Swapping side chains on a nanobody against a DUF2442 protein

The target was a DUF2442 domain-containing protein from Bacteroidia: MWIEVTNASYLDGYRILVRFNDGASRVCDFSELVKRYPVFRPLADLSLFRRFRVTDTLEWEDGRIDIAPEYLYENGVPA

The starting binder was a nanobody, numbered here straight along its sequence: QLQLVETGGGLVKPGGSLRLSCVVSGFPIRFYAMAWVRQAPGKELEWVSSIPGPGGRTYYEDSVKGRFTISTDNAKNTLYLQMSSLKPEDTAVYYCARTRWYRNRFIYWGQGTQVTVSS

Here is the predicted structure of the unmutated complex.
């Protein structure tokens, strides 16, 4: 089964609580991603970061910025 | 500048093996679902295999299961397709792609590499 994001809630800073289609949840902290990687750097603007949308994954800016659900699943902190 | 460069194609006899490589620049592949797709002459683009992320999961089109293996080397930012027991039906241009697996949308792809399986 393919892992997908089903729900997400903003926590604080660069942290989002993410729920997946298997019922698991992860706290995903984007601080280092935003700091280190050009593909995510626009998310340093917190107002933009907080305007995420849930499709099959987290995305920003109408899908211009996204990330694999499996990355979030494997690298987030279990909640 | 985003770039995906496929290599490793060639002419091989039925039953042979090839290893395709896709060197990616412009984004770290570990953050994204990656795929191999192919197009045989006169045919539509066909999904071959996907690796959705770092969790070890891999997916294959039925006709290649057991013969092809997709993998990544995140340190080299490179995607691979190990092809074994090749058949004439595998003849195609093979493309490396970044994808949204849920929708089978291919956001970026390379120039392709030709695989020809012939006696």
């Amino acid at each position: 089964m393919w892992i997908e994001v089903t729900n997400a809630s903003y926590l604080d800073g660069y942290r989002i609580l993410v729920r997946f289609n298997d019922g698991a949840s992860r706290v995903c902290d984007f601080s280092e991603l935003v700091k280190r990687y050009p593909v995510f750097r626009p998310l340093a603007d917190l107002s933009l970061f907080r305007r995420f949308r849930v499709t099959d994954t987290l995305e920003w800016e109408d899908g211009r910025i996204d990330i694999a659900p499996e990355y979030l699943y494997e690298n987030g902190v279990p909640a | 500048q985003l770039q995906l460069v496929e290599t490793g194609g060639g002419l091989v006899k039925p039953g042979g093996s090839l290893r395709l490589s896709c060197v990616v620049s412009g984004f770290p592949i570990r953050f994204y679902a990656m795929a191999w797709v192919r197009q045989a002459p006169g045919k539509e683009l066909e999904w071959v295999s996907s690796i959705p992320g770092p969790g070890g999961r891999t997916y294959y089109e039925d006709s290649v299961k057991g013969r092809f293996t997709i993998s990544t080397d995140n340190a080299k930012n490179t995607l691979y397709l190990q092809m074994s027991s090749l058949k004439p039906e595998d003849t195609a241009v093979y493309y490396c792609a970044r994808t949204r697996w849920y929708r089978n949308r291919f956001i970026y792809w390379g120039q392709g590499t030709q695989v020809t399986v012939s006696s």

Every binding outcome below was computed from predicted structures, and nothing was measured.

Given Y59E in CDR2, the first mutant was expected to fall far short of its parent, the starting design, in binding the target. The tyrosine had lain against target W2 and hydrogen-bonded to the backbone of M1. Glutamate kept only the W2 contact, and binder G53 and R57 let go of target E70. An extra negative charge may have been unwelcome near this acidic surface.

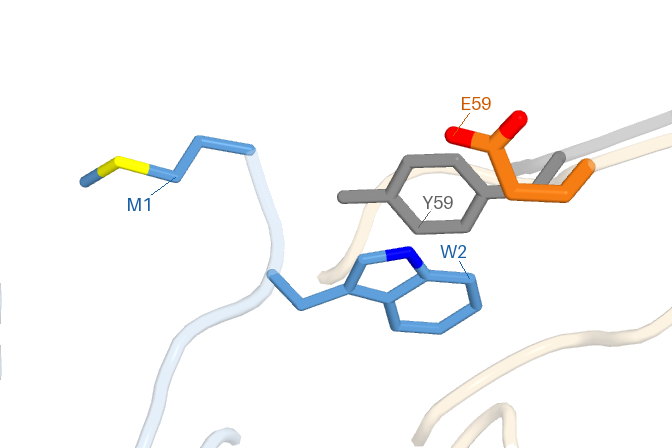
Y59E beside target M1 and W2, with the old side chain in gray, the new one in orange and target residues in blue. These views use one predicted model apiece and draw its polar contacts as dashes; some don't hold up in repeat predictions, and the text doesn't count them.

Pairing G53V in CDR2 with W101F in CDR3 was predicted to reduce affinity sharply. Valine touched target E70 and Y71, but the glycine's backbone hydrogen bond to E70 disappeared, and binder P54 left Y71 and E74. Where tryptophan had rested on target W2 and P69, the smaller phenylalanine only grazed W2 and D56. Either swap could have been responsible.

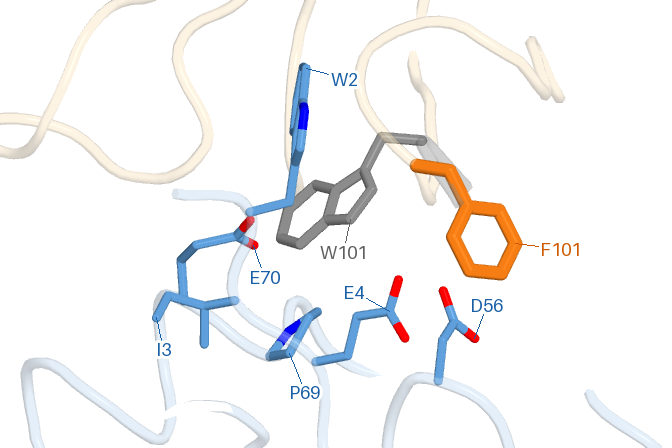
W101F with target W2, D56, P69 and their neighbours.

For R57F with Y59W, both in CDR2, the computed consequence for complex formation was a large loss. Binder R57 had formed salt bridges with target E70 and E74, which phenylalanine cannot do, and Y59 had held target M1 and W2. The mutant could not be placed reliably on the target, so its contacts are unknown.

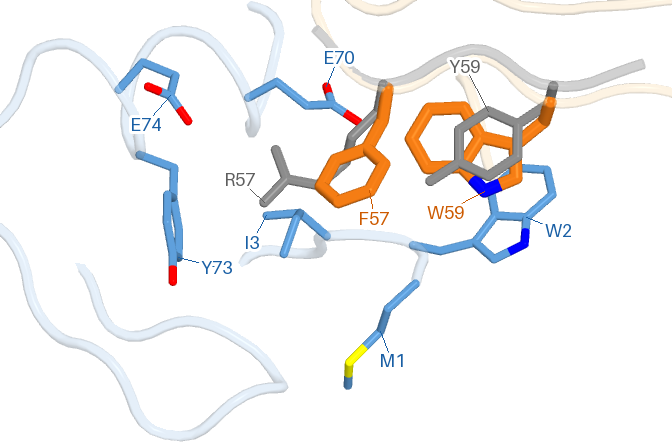
R57F and Y59W near target M1, W2, E70 and E74.

With S50Y in CDR2 and R100Q and W101K in CDR3, the next mutant was expected to bind much less well than the parent. Tyrosine retained the serine's contact with target W2. Lysine also stayed on W2, reaching the backbone of I3 and pairing with E70. But binder R100 had formed salt bridges with target D56, E59 and D66, and neutral glutamine offered just a hydrogen bond to D66. That is a plausible cost, though no swap was tried alone.

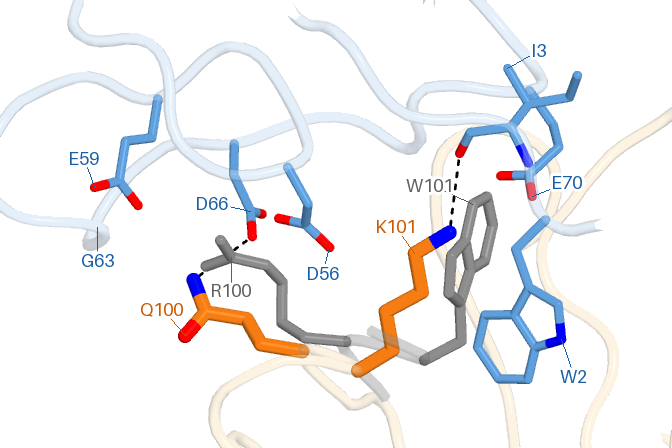
R100Q and W101K among target W2, D56, E59, D66 and E70.

G55P in CDR2 was modelled as a strongly affinity-reducing change. The glycine had only brushed target E70 and E74, and proline found no lasting contact. Next door, binder G53 lost its bond to E70 and P54 came off Y71 and E74. Proline restricts the backbone, so it probably reshaped the loop facing this target helix.

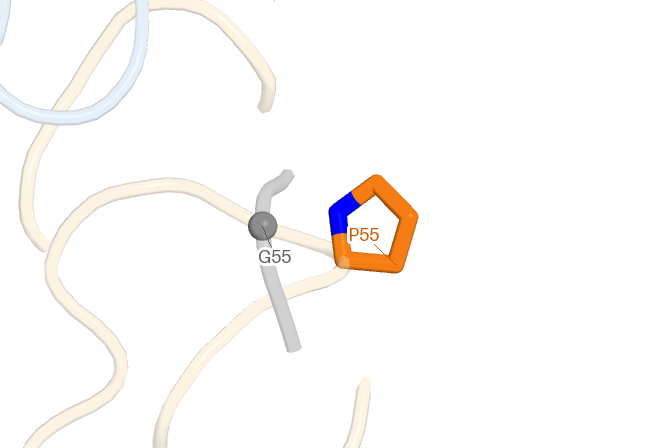
G55P, with the old binder laid onto the new pose and no target residue near enough to draw.

The CDR2 swaps G53K and P54F brought a large predicted loss in binding. In the parent, these compact residues had fitted against target E70, Y71 and E74. Two bulky replacements may have crowded that helix, but there was no dependable model of the complex in which to check.

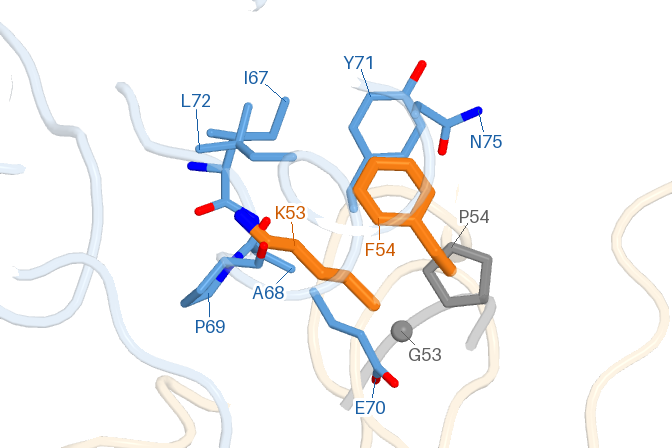
G53K and P54F, with the mutant laid onto the parent's pose near target E70, Y71 and N75.

Given F31I in CDR1, binding was expected to drop far below the parent's. The phenylalanine had occupied a hydrophobic patch made of target L33, Y37, F40 and Y71. Isoleucine preserved the backbone hydrogen bond with target A68 and still touched F40 and Y71, but no longer reached L33 or Y37. Being hydrophobic was apparently not enough without the ring's breadth.

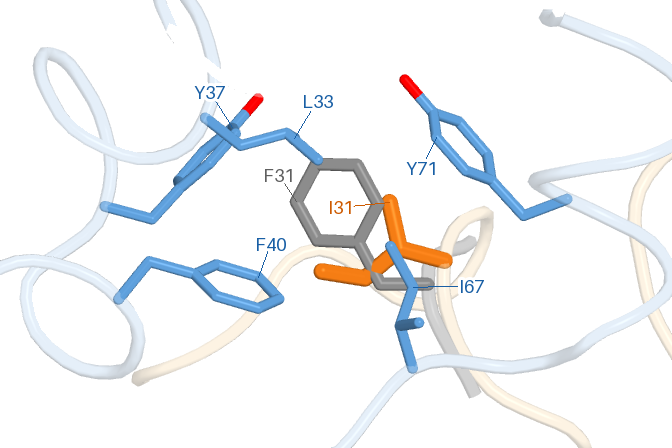
F31I among target L33, Y37, F40, I67 and Y71.

F27D, also in CDR1, was computed to lower affinity greatly. Aspartate made fuller contact with target V39 than the phenylalanine had, but this set a charge against a nonpolar side chain. Binder Y32 also lost its hydrogen bond to the backbone of target D66, suggesting that F27 had helped support the loop.

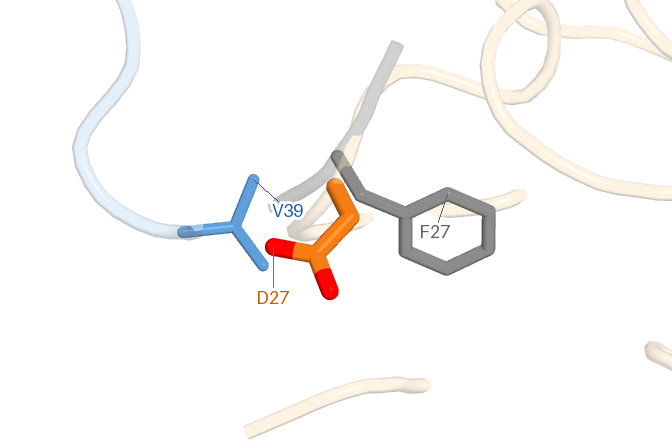
F27D beside target V39.

The predicted consequence of G55R in CDR2 was a loss in binding. Arginine leaned on target E74, which glycine had hardly reached. Meanwhile binder R57 lost its salt bridge to E74, and G53 its hydrogen bond to E70. In this parent, the new contact seemed to come at the expense of existing ones.

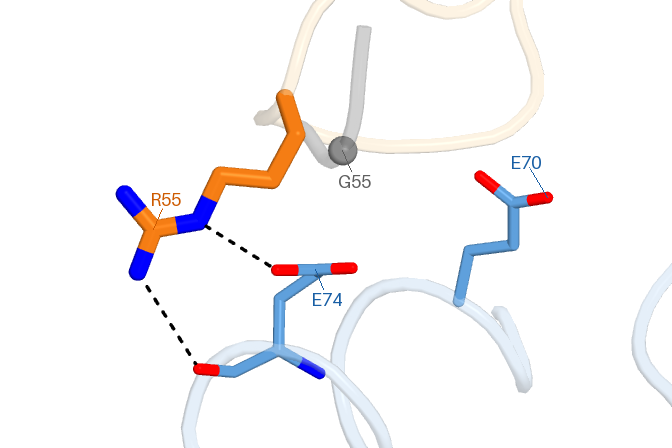
G55R with target E70 and E74.

Carrying P28I and F31Y in CDR1, the next mutant was expected to trail the parent badly in binding. Binder P28 had rested on target Y37, beside the patch holding F31. Removing proline could have loosened the loop, and tyrosine's hydroxyl could have been awkward to bury. With no trustworthy placement of the mutant, both remain guesses.

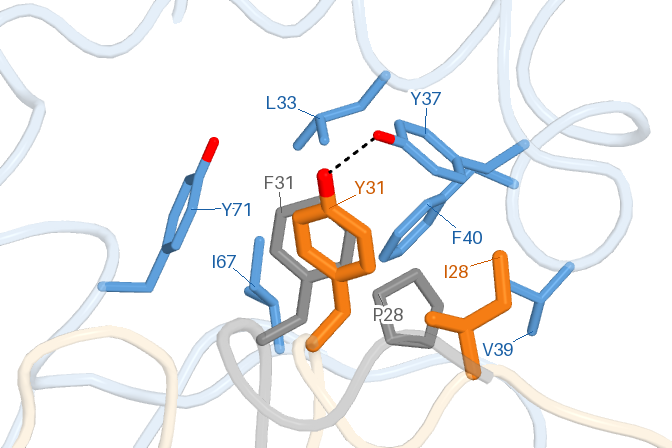
P28I and F31Y near target L33, Y37, V39, F40 and Y71.

Y59I in CDR2 was a strongly affinity-reducing swap in the predictions. Isoleucine held neither target M1 nor W2, and binder G53, P54 and R57 each lost a contact with E70 or E74. As with Y59E, removing the tyrosine appeared to unsettle more of CDR2. The starting design was still the parent.

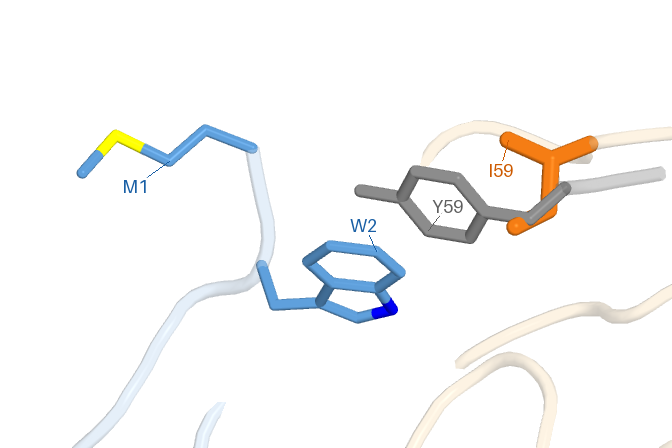
Y59I beside target M1 and W2.

Given R30V in CDR1, the mutant was expected to surpass the parent in binding. Arginine's hydrogen bond to target Y37 gave way to valine packing against Y71. Binder F31 extended its contacts to target I67, and binder Y102 shifted from E4 to W2. A small nonpolar residue may have suited the rim of the hydrophobic patch better. This mutant became the parent.

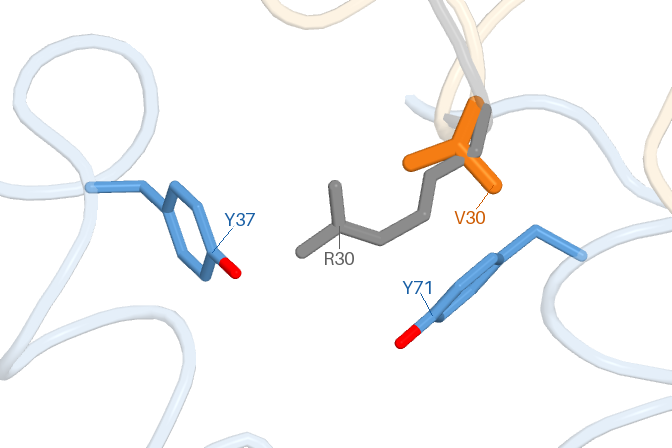
R30V with target Y37 and Y71.

Together, G53Y and R57L in CDR2 were predicted to weaken affinity severely. Tyrosine spread over target E70, Y71 and E74 and hydrogen-bonded to N75, but binder P54 lost its hold on Y71 and E74, as it had in the mutant containing G53V. Leucine gave up the arginine's salt bridges to E70 and E74 and found no stable partner. The new contacts evidently did not cover the losses.

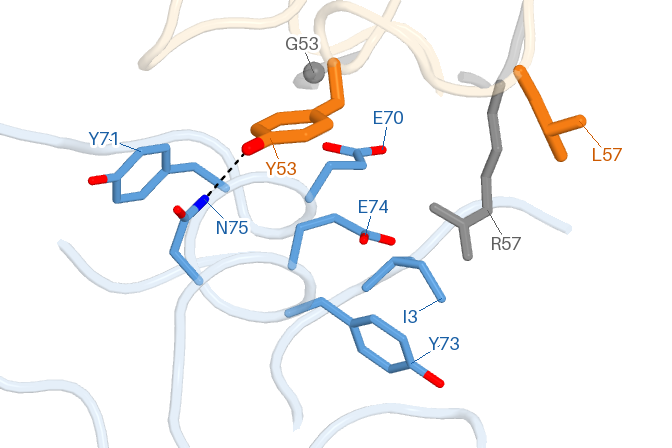
G53Y and R57L near target E70, Y71, E74 and N75.

For R57H and Y59F in CDR2 with R98E in CDR3, the modelled effect on complex formation was a loss. Histidine hydrogen-bonded to target E70 in place of the arginine's salt bridges. Phenylalanine touched target M1 and W2 but, lacking a hydroxyl, made no bond to the M1 backbone. Glutamate turned a salt bridge with target D66 into a close meeting of negative charges. All three could have contributed.

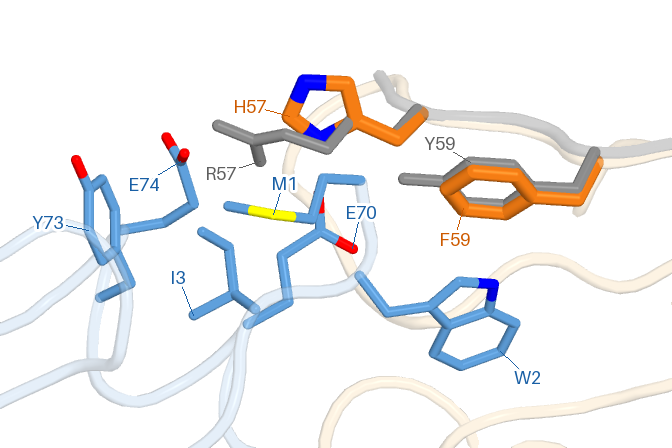
R57H and Y59F near target M1, W2, E70 and E74.

With A33I in CDR1, P52A in CDR2 and W101R in CDR3, the mutant was expected to bind better than the parent. Isoleucine put a larger hydrophobic group against target W2, while alanine left W2 and stayed on E70. The tryptophan, which in this parent had contacted target W2 and D56, gave way to an arginine forming salt bridges with E4 and D56, a sensible match for those acids.

Binder W47, in the framework, also reached W2. Binder G55 and Y59 gained hydrogen bonds to target E74 and E70 respectively, though G53 and R57 lost their polar links to E70 and V30 eased away from Y71. No single swap can be credited, and all three were carried forward.

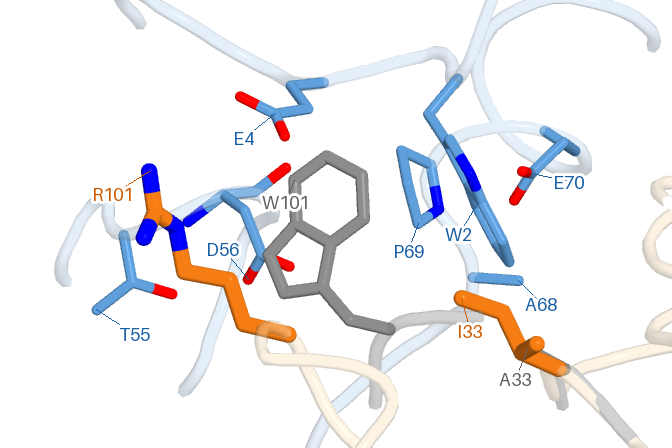
A33I and W101R, with the old binder laid onto the new pose near target W2, E4, D56 and E70.

A52L in CDR2 with Y102F in CDR3 was computed to cut affinity steeply. Leucine added target W2 to the alanine's E70 contact, and phenylalanine also settled on W2, whereas tyrosine had skimmed D56. Binder I33 and W47 lost W2 in turn, hinting at competition for the same ring. Contacts regained by binder Y32 and R100 did not rescue the mutant, and it was dropped.

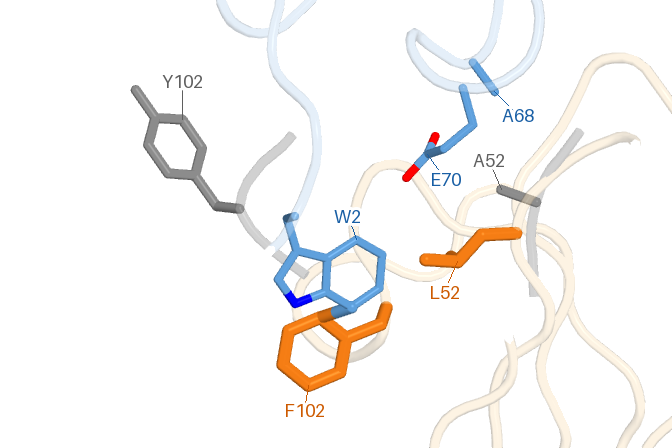
A52L and Y102F with target W2, A68 and E70.

The predicted result of V30I and I33A in CDR1 with R101W in CDR3 was a large loss in binding. Binder position 30 only grazed target Y71 with either residue. Alanine lost the isoleucine's contact with target W2, and tryptophan lay on T55 and D56 without the salt bridges to E4 and D56. This suggested that I33, R101 or both mattered, although V30I could not be cleared of blame. The parent stayed.

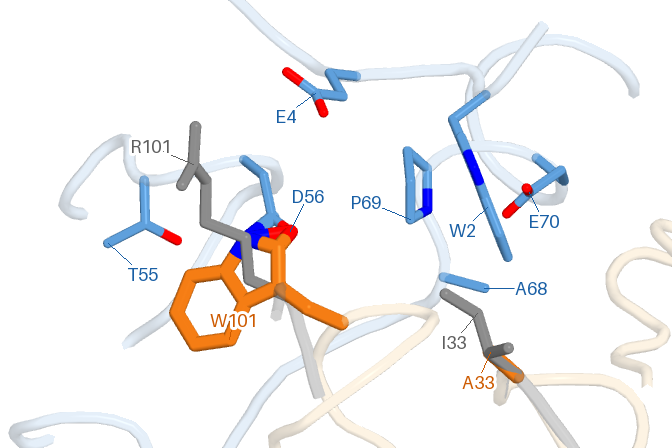
I33A and R101W near target W2, E4, T55, D56 and A68.

Given G55R in CDR2 and T99Q in CDR3, the mutant was expected to outdo the parent in binding. Arginine kept the glycine's backbone hydrogen bond to target E74 and added packing against it. Glutamine lightly touched target W2, where threonine had had no consistent contact. Binder R57 gained a bond to the backbone of target M1, and binder Y102 engaged T55 and D56. Since G55R alone had hurt the starting design, the difference may have come from the altered parent, from T99Q or from both. Both swaps were kept.

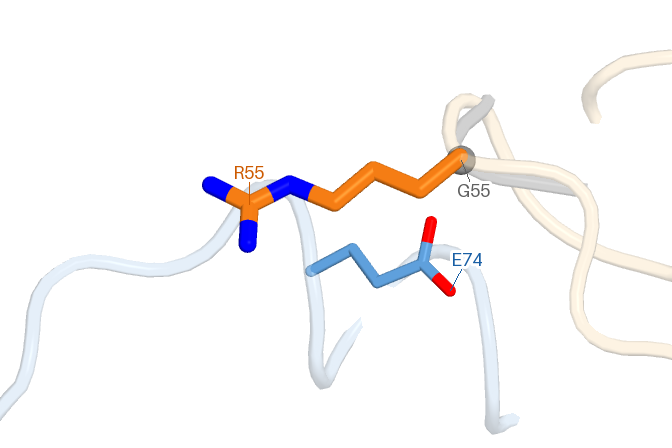
G55R beside target E74.

That mutant was the best design overall, carrying R30V, A33I, P52A, G55R, T99Q and W101R. It was predicted to bind far better than the start, with a confidently modelled interface.

Its sequence was: QLQLVETGGGLVKPGGSLRLSCVVSGFPIVFYIMAWVRQAPGKELEWVSSIAGPRGRTYYEDSVKGRFTISTDNAKNTLYLQMSSLKPEDTAVYYCARQRRYRNRFIYWGQGTQVTVSS

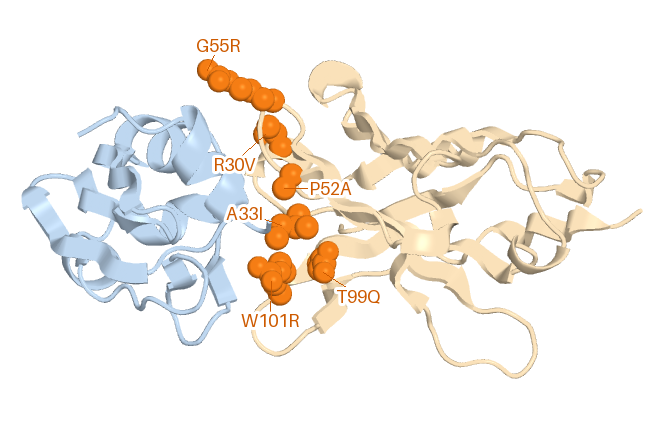
The final complex, with the target in pale blue, the binder in pale orange and side chains that differ from the start as orange spheres.

Against this target, the predictions favored nonpolar side chains in CDR1. Binder F31 covered target L33, Y37, F40, I67 and Y71, with binder P28 on Y37 and V39 and valine preferred to arginine at position 30. Target W2 was a second hydrophobic anchor, surrounded by binder I33, W47, S50, Y59 and R101. Tyrosine at 59 did far better than glutamate or isoleucine.

For the target's acids, the predictions favored arginines in CDR3: R98 on D66, R100 on E59 and D66, and R101 on E4. Along the target helix bearing E70, Y71 and E74, they favored a compact CDR2 run of A52, G53 and P54, with arginine at 57. These preferences rest on mutants with several swaps, and arginine at 55 was favored only alongside other changes.

The predictions argued against shrinking binder F31, placing acidic residues at 27 or 59, and putting proline at 55. Less directly, they also disfavored bulk at 52 to 54 and removing the positive charge at 57, 98 or 100. Several mutants gained a contact while their neighbours lost others, so a swap is best judged by what happens across the whole modelled interface.